# Substitutions in a minibinder for a NUMOD4 domain-containing protein

The target is a NUMOD4 domain-containing protein.

Target sequence: MDVGMIWIQITEYPNYAVSEDGEVKNISRGRLLTPHIDRDGYVIYTLYNKGKPKKLKAHRLVAQYHLDLPDNWENLPVNHKDGDKQNNHKSNVEWSTILENNRHARINGLTTDALTVEQVWEIRSLLIQGRSNTEIAKIYKVDQSTISNIKTGRTWNYV

Starting binder: SKYKKRIDILKNIAKQIKELAKSTDAEIQKLAARYILLFIRISRKLYEELDKIKDEEEREALLQMKKELVEAHKKVWANYQKRLKEEEENQ

Computed backbone of the complex, before any changes:
């Protein structure tokens, strides 16, 4: 069993889930669906709700369920960062507005060394997943000792 | 409302977190932590806009999910720290 894979239920097709790498499974049967590649090279899954089929593109499912969902997302394209339309891992998939989102994240990261409670919860989650102190420190632009102190409970033990 | 799809996605994630956080198995707890991180990241803007959400049922669902997320996170974190101490004692 792959206990490390995130699966998110597809809201309009509740017996199906999409993984962070763009696979789709039937939840009740626990079976992966076999995709089809359309004429443009996109990975396609056919899902059923109340017996009615719908063809859904894997990269759009990943973007909807595994990325931050932007306003007006129904009208936004989803891009493959490396150009490989069969590589639907969430790290390779982005909404067309991702450049603006990256600008906002950079601006927000310029102001202070102090961590928020939310960031501490994120750091804890990464530590539990087995990420290294140095890797996490690089992501949050803090000293490795800051991560070590969170890990041991020397700091933030009250949240 | 314009928040409905995001709230529905979060509800499904929250259900998975709650179930996974019941386990003391280290690999299942790693998976719970991954779902918790996803929840935090995709819900941040929605919680920042909580006072703008006029539908009371949607606001209450978000508040309840946040409360349950904090409880699950505390449980998973506490178990992680216990494992760290046990590993240090065995080395």
């Amino acid at each position: 069993m792959d206990v490390g894979m995130i699966w998110i239920q597809i809201t309009e097709y509740p017996n199906y889930a999409v993984s962070e790498d763009g696979e789709v499974k039937n939840i009740s049967r626990g079976r992966l669906l076999t995709p089809h590649i359309d004429r443009d090279g996109y990975v396609i899954y056919t899902l059923y709700n109340k017996g009615k089929p719908k063809k859904l593109k894997a990269h759009r499912l990943v973007a909807q369920y595994h990325l931050d969902l932007p306003d007006n997302w129904e009208n936004l394209p989803v891009n493959h960062k490396d150009g490989d339309k069969q590589n639907n891992h969430k790290s390779n998939v982005e909404w067309s507005t991702i450049l603006e989102n990256n600008r906002h994240a950079r601006i927000n990261g310029l102001t202070t060394d102090a961590l928020t409670v939310e960031q501490v919860w994120e750091i804890r989650s990464l530590l539990i997943q087995g990420r290294s102190n140095t890797e996490i420190a690089k992501i949050y632009k803090v000293d490795q000792s800051t991560i070590s102190n969170i890990k041991t409970g020397r700091t933030w033990n009250y949240v | 409302s314009k928040y409905k799809k995001r709230i529905d996605i979060l509800k499904n994630i929250a259900k998975q977190i709650k179930e996974l956080a019941k386990s003391t198995d280290a690999e299942i707890q790693k998976l719970a932590a991954r779902y918790i991180l996803l929840f935090i990241r995709i819900s941040r803007k929605l919680y920042e806009e909580l006072d703008k959400i006029k539908d009371e049922e949607e606001r209450e669902a978000l508040l309840q999910m946040k409360k349950e997320l904090v409880e699950a996170h505390k449980k998973v974190w506490a178990n992680y720290q216990k494992r760290l101490k046990e590993e240090e004692e065995n080395q």

All structures and binding effects here are computed estimates that only experiments could confirm.

## Step 1: Tyr80Phe and Gln81Trp

Problem. On binder helix 3, Tyr80 rests against the target's Leu127, Ile128 and Lys151, while Gln81 grazes Lys151, Thr152 and Gly153. Is Tyr80Phe with Gln81Trp affinity-enhancing, affinity-reducing or affinity-neutral?

Solution. Affinity-neutral, by prediction. Phe80 keeps Leu127 and Ile128 but loses Lys151, and Trp81 still only grazes the target, so its bulk apparently adds little. The starting design remains the incumbent, the best so far.

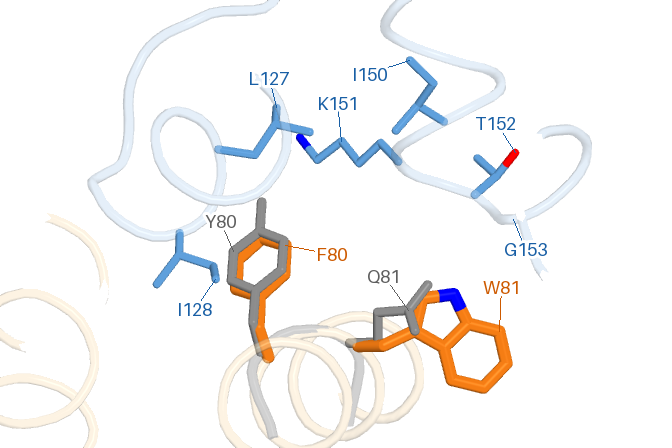
Tyr80Phe and Gln81Trp near target Leu127, Ile128 and Lys151, with old side chains gray, new ones orange and target residues blue. Here and below, any dashes link polar atoms that lie close in one sampled model; the discussion ignores those that don't recur across predictions.

## Step 2: His73Gln and Gln81Ile

Problem. His73, also on binder helix 3, lies against target Trp121 and Arg124, and Gln81 skims the surface around Lys151. Does His73Gln with Gln81Ile weaken binding?

Solution. No, predicted binding looks unaffected, and the incumbent stays. Gln73 touches only Trp121, whose ring exchanges binder Lys66 and Val70 for Lys74 and Trp77. Ile81 brushes target Lys151, which binder Tyr80 releases. Gains and losses may cancel.

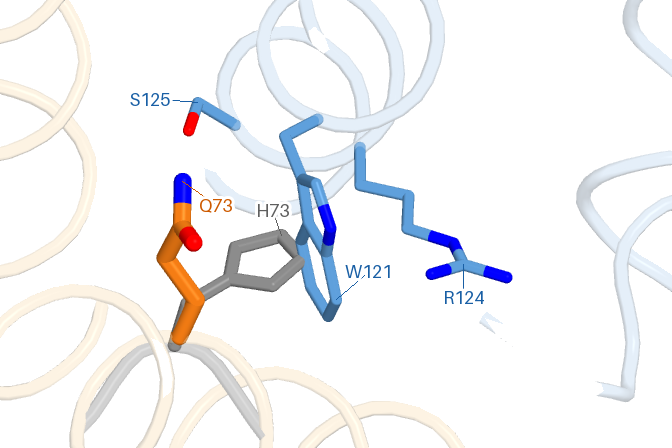
His73Gln beside target Trp121, Arg124 and Ser125.

## Step 3: Lys5Phe and Arg41Lys

Problem. Lys5, on binder helix 1, forms a salt bridge with target Glu12, hydrogen-bonds to Gln64 and Tyr65, and touches Leu69 and Trp73. Arg41, on helix 2, grazes target Glu122, Leu126 and Tyr140. True or false: Lys5Phe with Arg41Lys would boost affinity.

Solution. False; computed affinity stays about level, and neither is kept. Phe5 lies against Gln64, Tyr65, Leu69 and Trp73, perhaps replacing polar bonds with packing of similar worth. Lys41 brushes target Asp68, and the salt bridge to target Asp71 passes from binder Arg6 to Lys45.

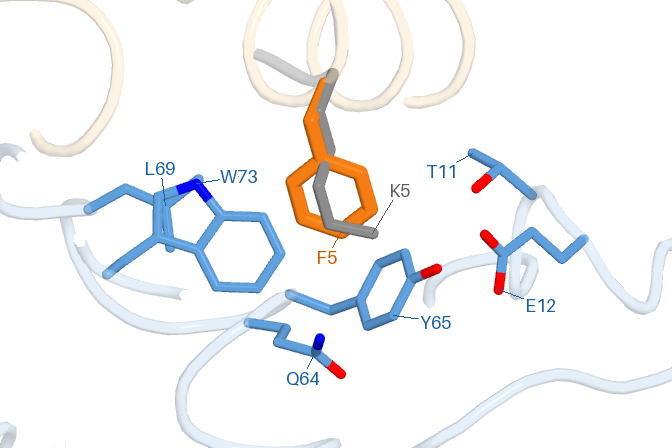
Lys5Phe among target Glu12, Gln64, Tyr65, Leu69 and Trp73.

## Step 4: His73Gln

Problem. The incumbent still has His73 against target Trp121 and Arg124. How would you categorise His73Gln alone: enhancing, reducing or neutral?

Solution. Affinity-enhancing in the model, so it joins the incumbent. Contacts around Trp121 rearrange as in step 2, but binder Tyr80 keeps target Lys151. Flexible glutamine may let binder Lys74 and Trp77 settle against the indole ring, a benefit that Gln81Ile probably masks in step 2.

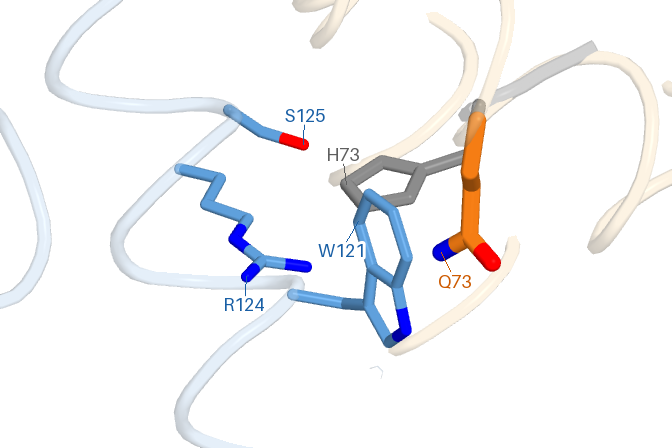
His73Gln with target Trp121, Arg124 and Ser125.

## Step 5: Ala33Asn and Ile42Lys

Problem. On binder helix 2, Ala33 nestles against target Ser125 and Ile128, and Ile42 touches target Asp68. Does Ala33Asn with Ile42Lys weaken binding?

Solution. Yes, it is predicted to, and both are dropped. The binder cannot be placed reliably, so its contacts are unknown. Asparagine may crowd a space suited to a methyl group, though this step cannot separate the substitutions.

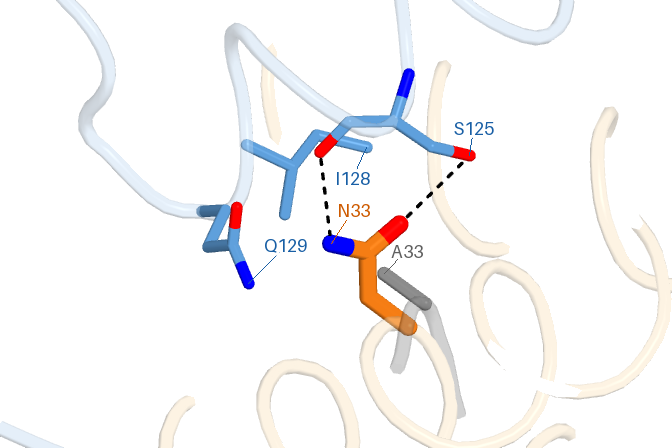
Ala33Asn near target Ser125, Ile128 and Gln129.

## Step 6: Ile40Met

Problem. Ile40, on binder helix 2, sits against target Glu118, Trp121 and Glu122. True or false: Ile40Met would raise affinity.

Solution. True, predicted affinity goes up, and Met40 is carried forward. It has the same target neighbours, while binder Asn12, Leu31 and Ile42 lose contacts with target Gln9, Val3 and Asp68, respectively. These changes do not explain the gain; unbranched methionine may simply fit the surface better.

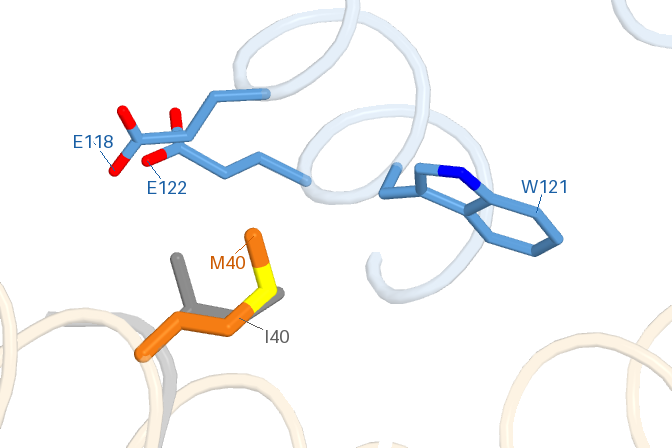
Ile40Met beside target Glu118, Trp121 and Glu122.

## Step 7: Gln29Met, Leu31Glu and Asp51Asn

Problem. Along binder helix 2, Gln29 grazes target Ile128, Leu31 touches target Gly4, and Asp51 has no lasting partner. Categorise Gln29Met, Leu31Glu and Asp51Asn together: enhancing, reducing or neutral?

Solution. Affinity-enhancing, as computed, and all three enter the incumbent. Met29 still grazes Ile128, while Glu31 and Asn51 hold no stable contact. The binder shifts, bringing its Leu37 onto target Ser125 and breaking the polar bonds of its Lys5. The new seating may account for the gain, but no single substitution can be credited.

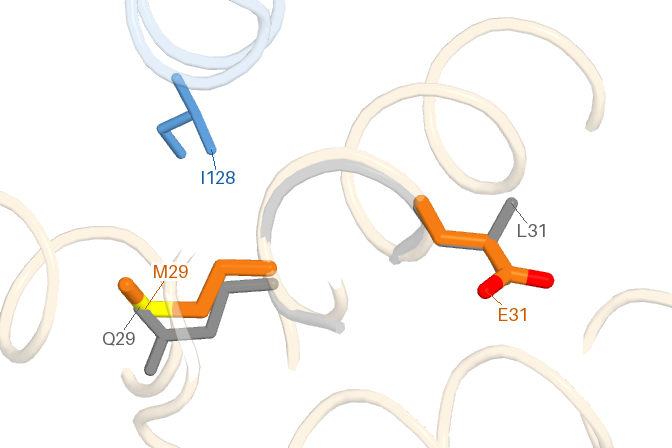
Leu31Glu and Gln29Met with target Ile128, the old binder overlaid on the new pose.

## Step 8: Glu48Lys and Lys54Glu

Problem. Neither Glu48, on binder helix 2, nor Lys54, in the following loop, consistently reaches the target. Do the charge reversals Glu48Lys and Lys54Glu weaken binding?

Solution. No, they strengthen predicted binding, and both are kept. Neither new residue engages the target, but binder Gln81 gains a hydrogen bond to the backbone of target Lys151. Direct contacts offer no explanation; longer-range electrostatics or a subtle adjustment of the helices might contribute.

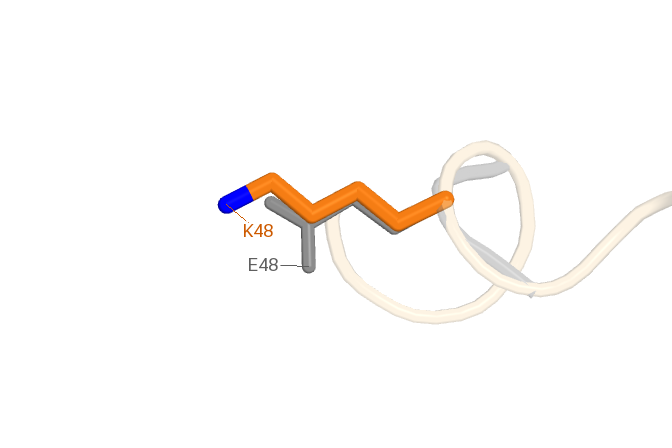
Glu48Lys, with the old binder overlaid on the new pose and no target residue near enough to draw.

## Step 9: Ile42Val

Problem. Ile42, on binder helix 2, now lacks a regular target partner. True or false: Ile42Val would boost affinity.

Solution. False; modelled affinity stays roughly level, and Ile42 remains. Val42 is also unengaged, so this conservative trim probably matters little. Elsewhere, binder Ala33 gains a backbone hydrogen bond to target Gln129 and Met40 meets target Trp121, while Leu37 leaves target Ser125.

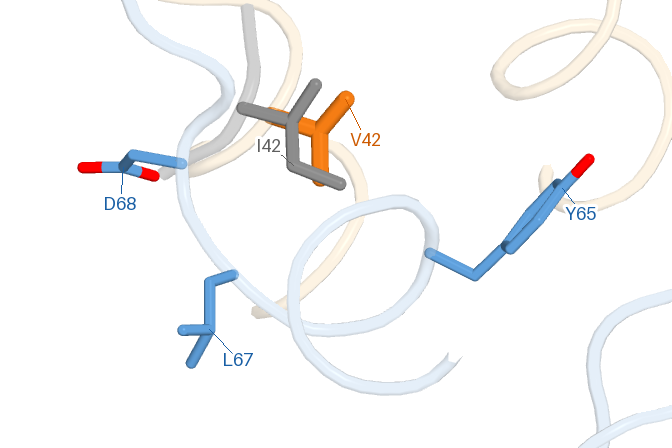
Ile42Val with target Tyr65, Leu67 and Asp68.

## Step 10: Glu31Tyr

Problem. Glu31, on binder helix 2, makes no persistent target contact. Is Glu31Tyr affinity-enhancing, affinity-reducing or affinity-neutral?

Solution. Strongly affinity-reducing, by prediction, so Glu31 stays. Yet Tyr31 touches target Val3 and hydrogen-bonds to the Met5 backbone, and binder Arg34 bonds to target Gly4 and Glu20. Binder Leu37 loses Ser125, but that happens harmlessly in step 9. The contacts leave the drop unexplained; perhaps tyrosine, like the original leucine, encourages a poorer seating toward the target's N-terminus.

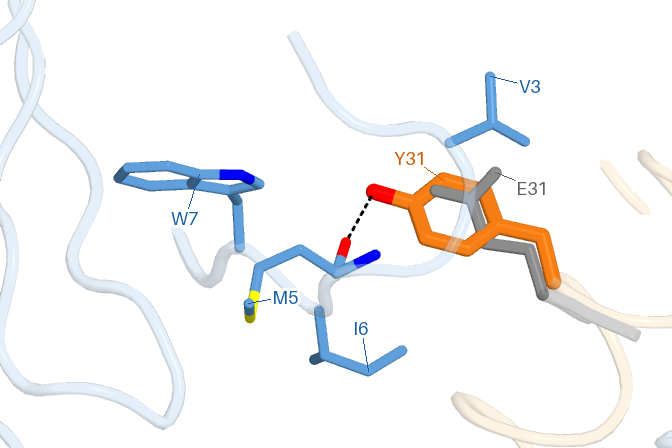
Glu31Tyr near target Val3, Met5, Ile6 and Trp7.

## Step 11: Lys30Leu and Ile42Asn

Problem. On binder helix 2, Lys30 leans on target Gln129, and Ile42 has no steady partner. Does Lys30Leu with Ile42Asn weaken binding?

Solution. Yes, predicted binding falls sharply, and the incumbent stands. Leu30 still meets Gln129, but among other changes binder Gln81 loses its hydrogen bond to target Lys151. The missing charge at position 30 or asparagine's poor helix-forming tendency could be responsible; the pair does not tell us which.

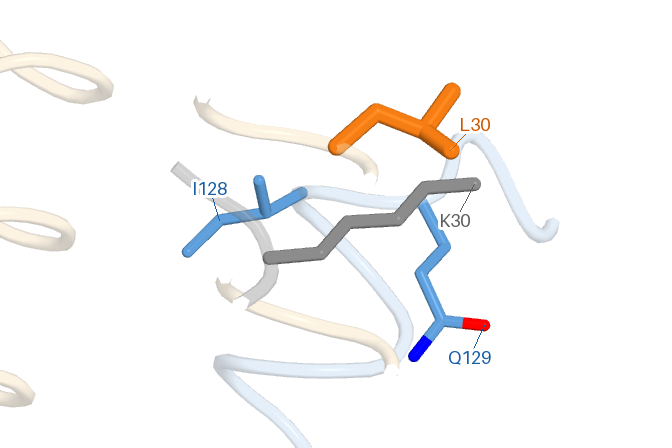
Lys30Leu beside target Ile128 and Gln129.

## Step 12: Arg34His and Met40Gly

Problem. On the same binder helix, Arg34 brushes target Gln129, while Met40 lies across target Glu118 and Glu122. True or false: Arg34His with Met40Gly would improve affinity.

Solution. False; computed affinity goes down, and neither is retained. His34 still brushes Gln129, but Gly40 loses hold of the target and the binder moves. Glycine removes packing and tends to loosen helices, making it the likelier cause, although it is not tested alone.

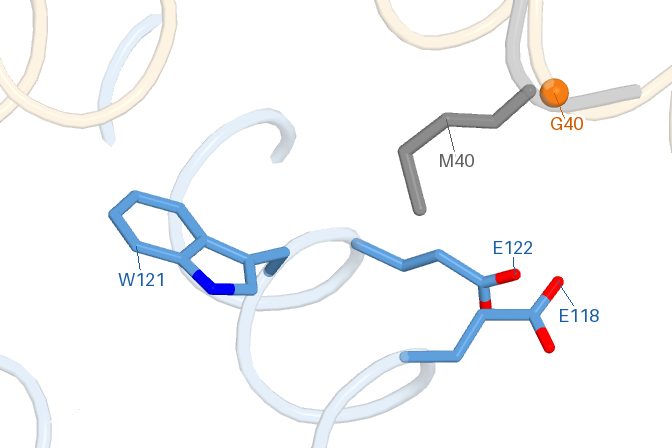
Met40Gly with target Glu118, Trp121 and Glu122.

## Step 13: Ala33Gln

Problem. The methyl group of Ala33, on binder helix 2, meets target Ser125 and Ile128. Where does Ala33Gln belong: enhancing, reducing or neutral?

Solution. Affinity-reducing by a large predicted margin, so alanine stays. Gln33 keeps both neighbours and hydrogen-bonds to the backbone of target Trp121. However, the binder shifts, and its Lys30, Leu37 and Met40 lose target Gln129, Leu126 and Glu122, respectively, while other contacts form. The longer side chain probably pushes the helix out of its preferred position.

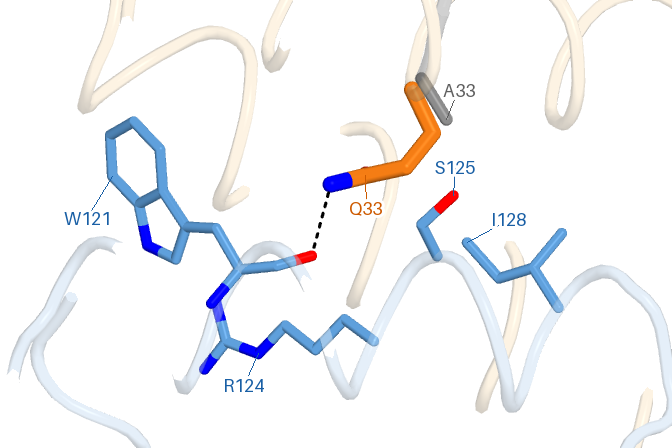
Ala33Gln among target Trp121, Arg124, Ser125 and Ile128, the old binder overlaid on the new pose.

## Step 14: Ala33Leu, Arg44Lys and Leu84Ala

Problem. On binder helix 2, Ala33 touches target Ser125 and Ile128, and Arg44 forms salt bridges with target Glu118 and Glu122. Leu84, on helix 3, rests on target Lys151. Do Ala33Leu, Arg44Lys and Leu84Ala together weaken binding?

Solution. Yes, severely in the model, and none is kept. No dependable bound arrangement emerges. Crowding at position 33 would agree with steps 5 and 13, though altered salt bridges and the smaller side chain at 84 may contribute.

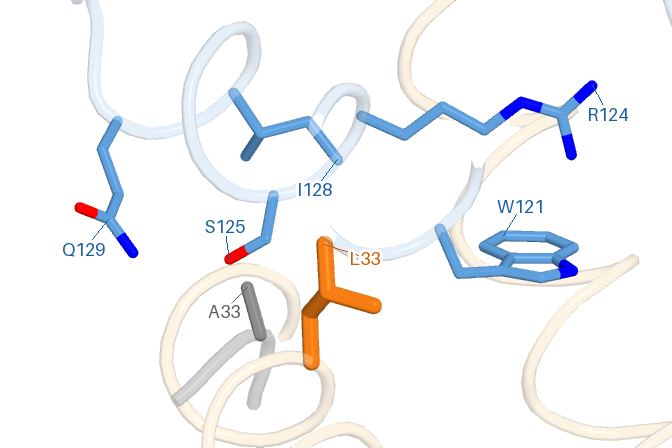
Ala33Leu near target Trp121, Ser125, Ile128 and Gln129.

## Step 15: Leu38Glu

Problem. Leu38, on binder helix 2, has no sustained target contact in the incumbent. True or false: Leu38Glu would boost affinity.

Solution. False; expected affinity stays about level, and Leu38 remains. Glu38 finds no partner either, which suggests that this position tolerates a charge because it lies outside the interface.

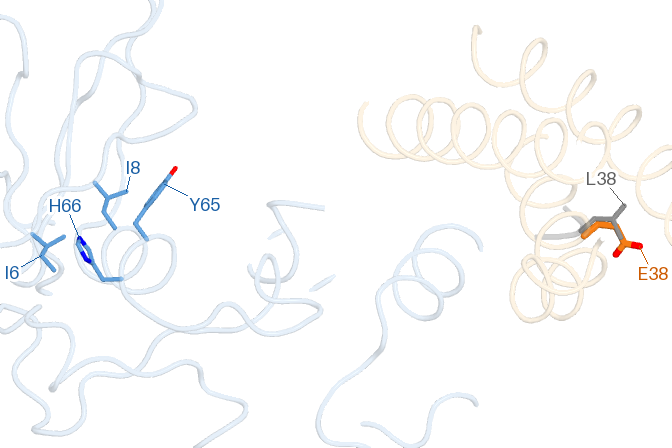
Leu38Glu with target Ile6, Ile8, Tyr65 and His66.

## The final design

The best design is the incumbent from step 8, carrying Gln29Met, Leu31Glu, Ile40Met, Glu48Lys, Asp51Asn, Lys54Glu and His73Gln. It is predicted to bind far better than the start, with a confidently modelled interface.

Final binder: SKYKKRIDILKNIAKQIKELAKSTDAEIMKEAARYILLFMRISRKLYKELNKIEDEEEREALLQMKKELVEAQKKVWANYQKRLKEEEENQ

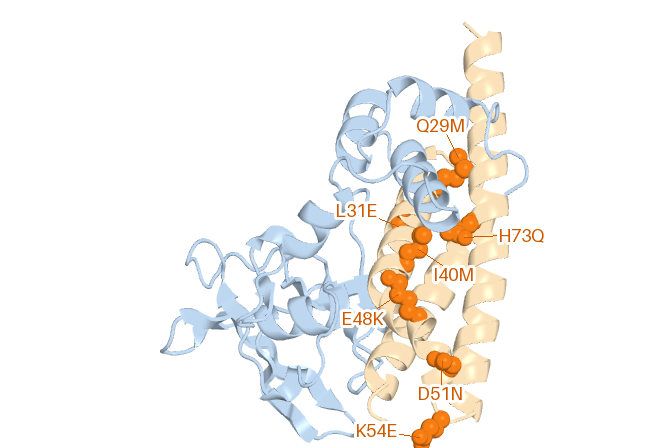
The final complex, with the target pale blue, the binder pale orange and side chains that differ from the start as orange spheres.

## What does this target want from a binder?

The predictions favor binder helices 2 and 3 lying against the target helix from Glu118 to Gln129 and reaching Ile150 and Lys151. On helix 2, they favor a small Ala33 against Ser125 and Ile128, hydrophobic Leu37 against Leu126, flexible Met40 and positive Arg44 at Glu118 and Glu122, and Lys30 beside Gln129.

On helix 3, Gln73, Lys74 and aromatic Trp77 gather around target Trp121. Val76, Trp77 and Tyr80 cover the hydrophobic patch at Leu127 and Ile128, while polar Gln81 and nonpolar Leu84 engage Lys151. Of these interface preferences, only Ala33, Met40 and Gln73 are supported by single substitutions.

The predictions argue against enlarging Ala33 or placing tyrosine at binder position 31 and, less certainly, against glycine at 40 or Lys30Leu paired with Ile42Asn. They appear to favor a close fit between helices over extra contacts that disturb it.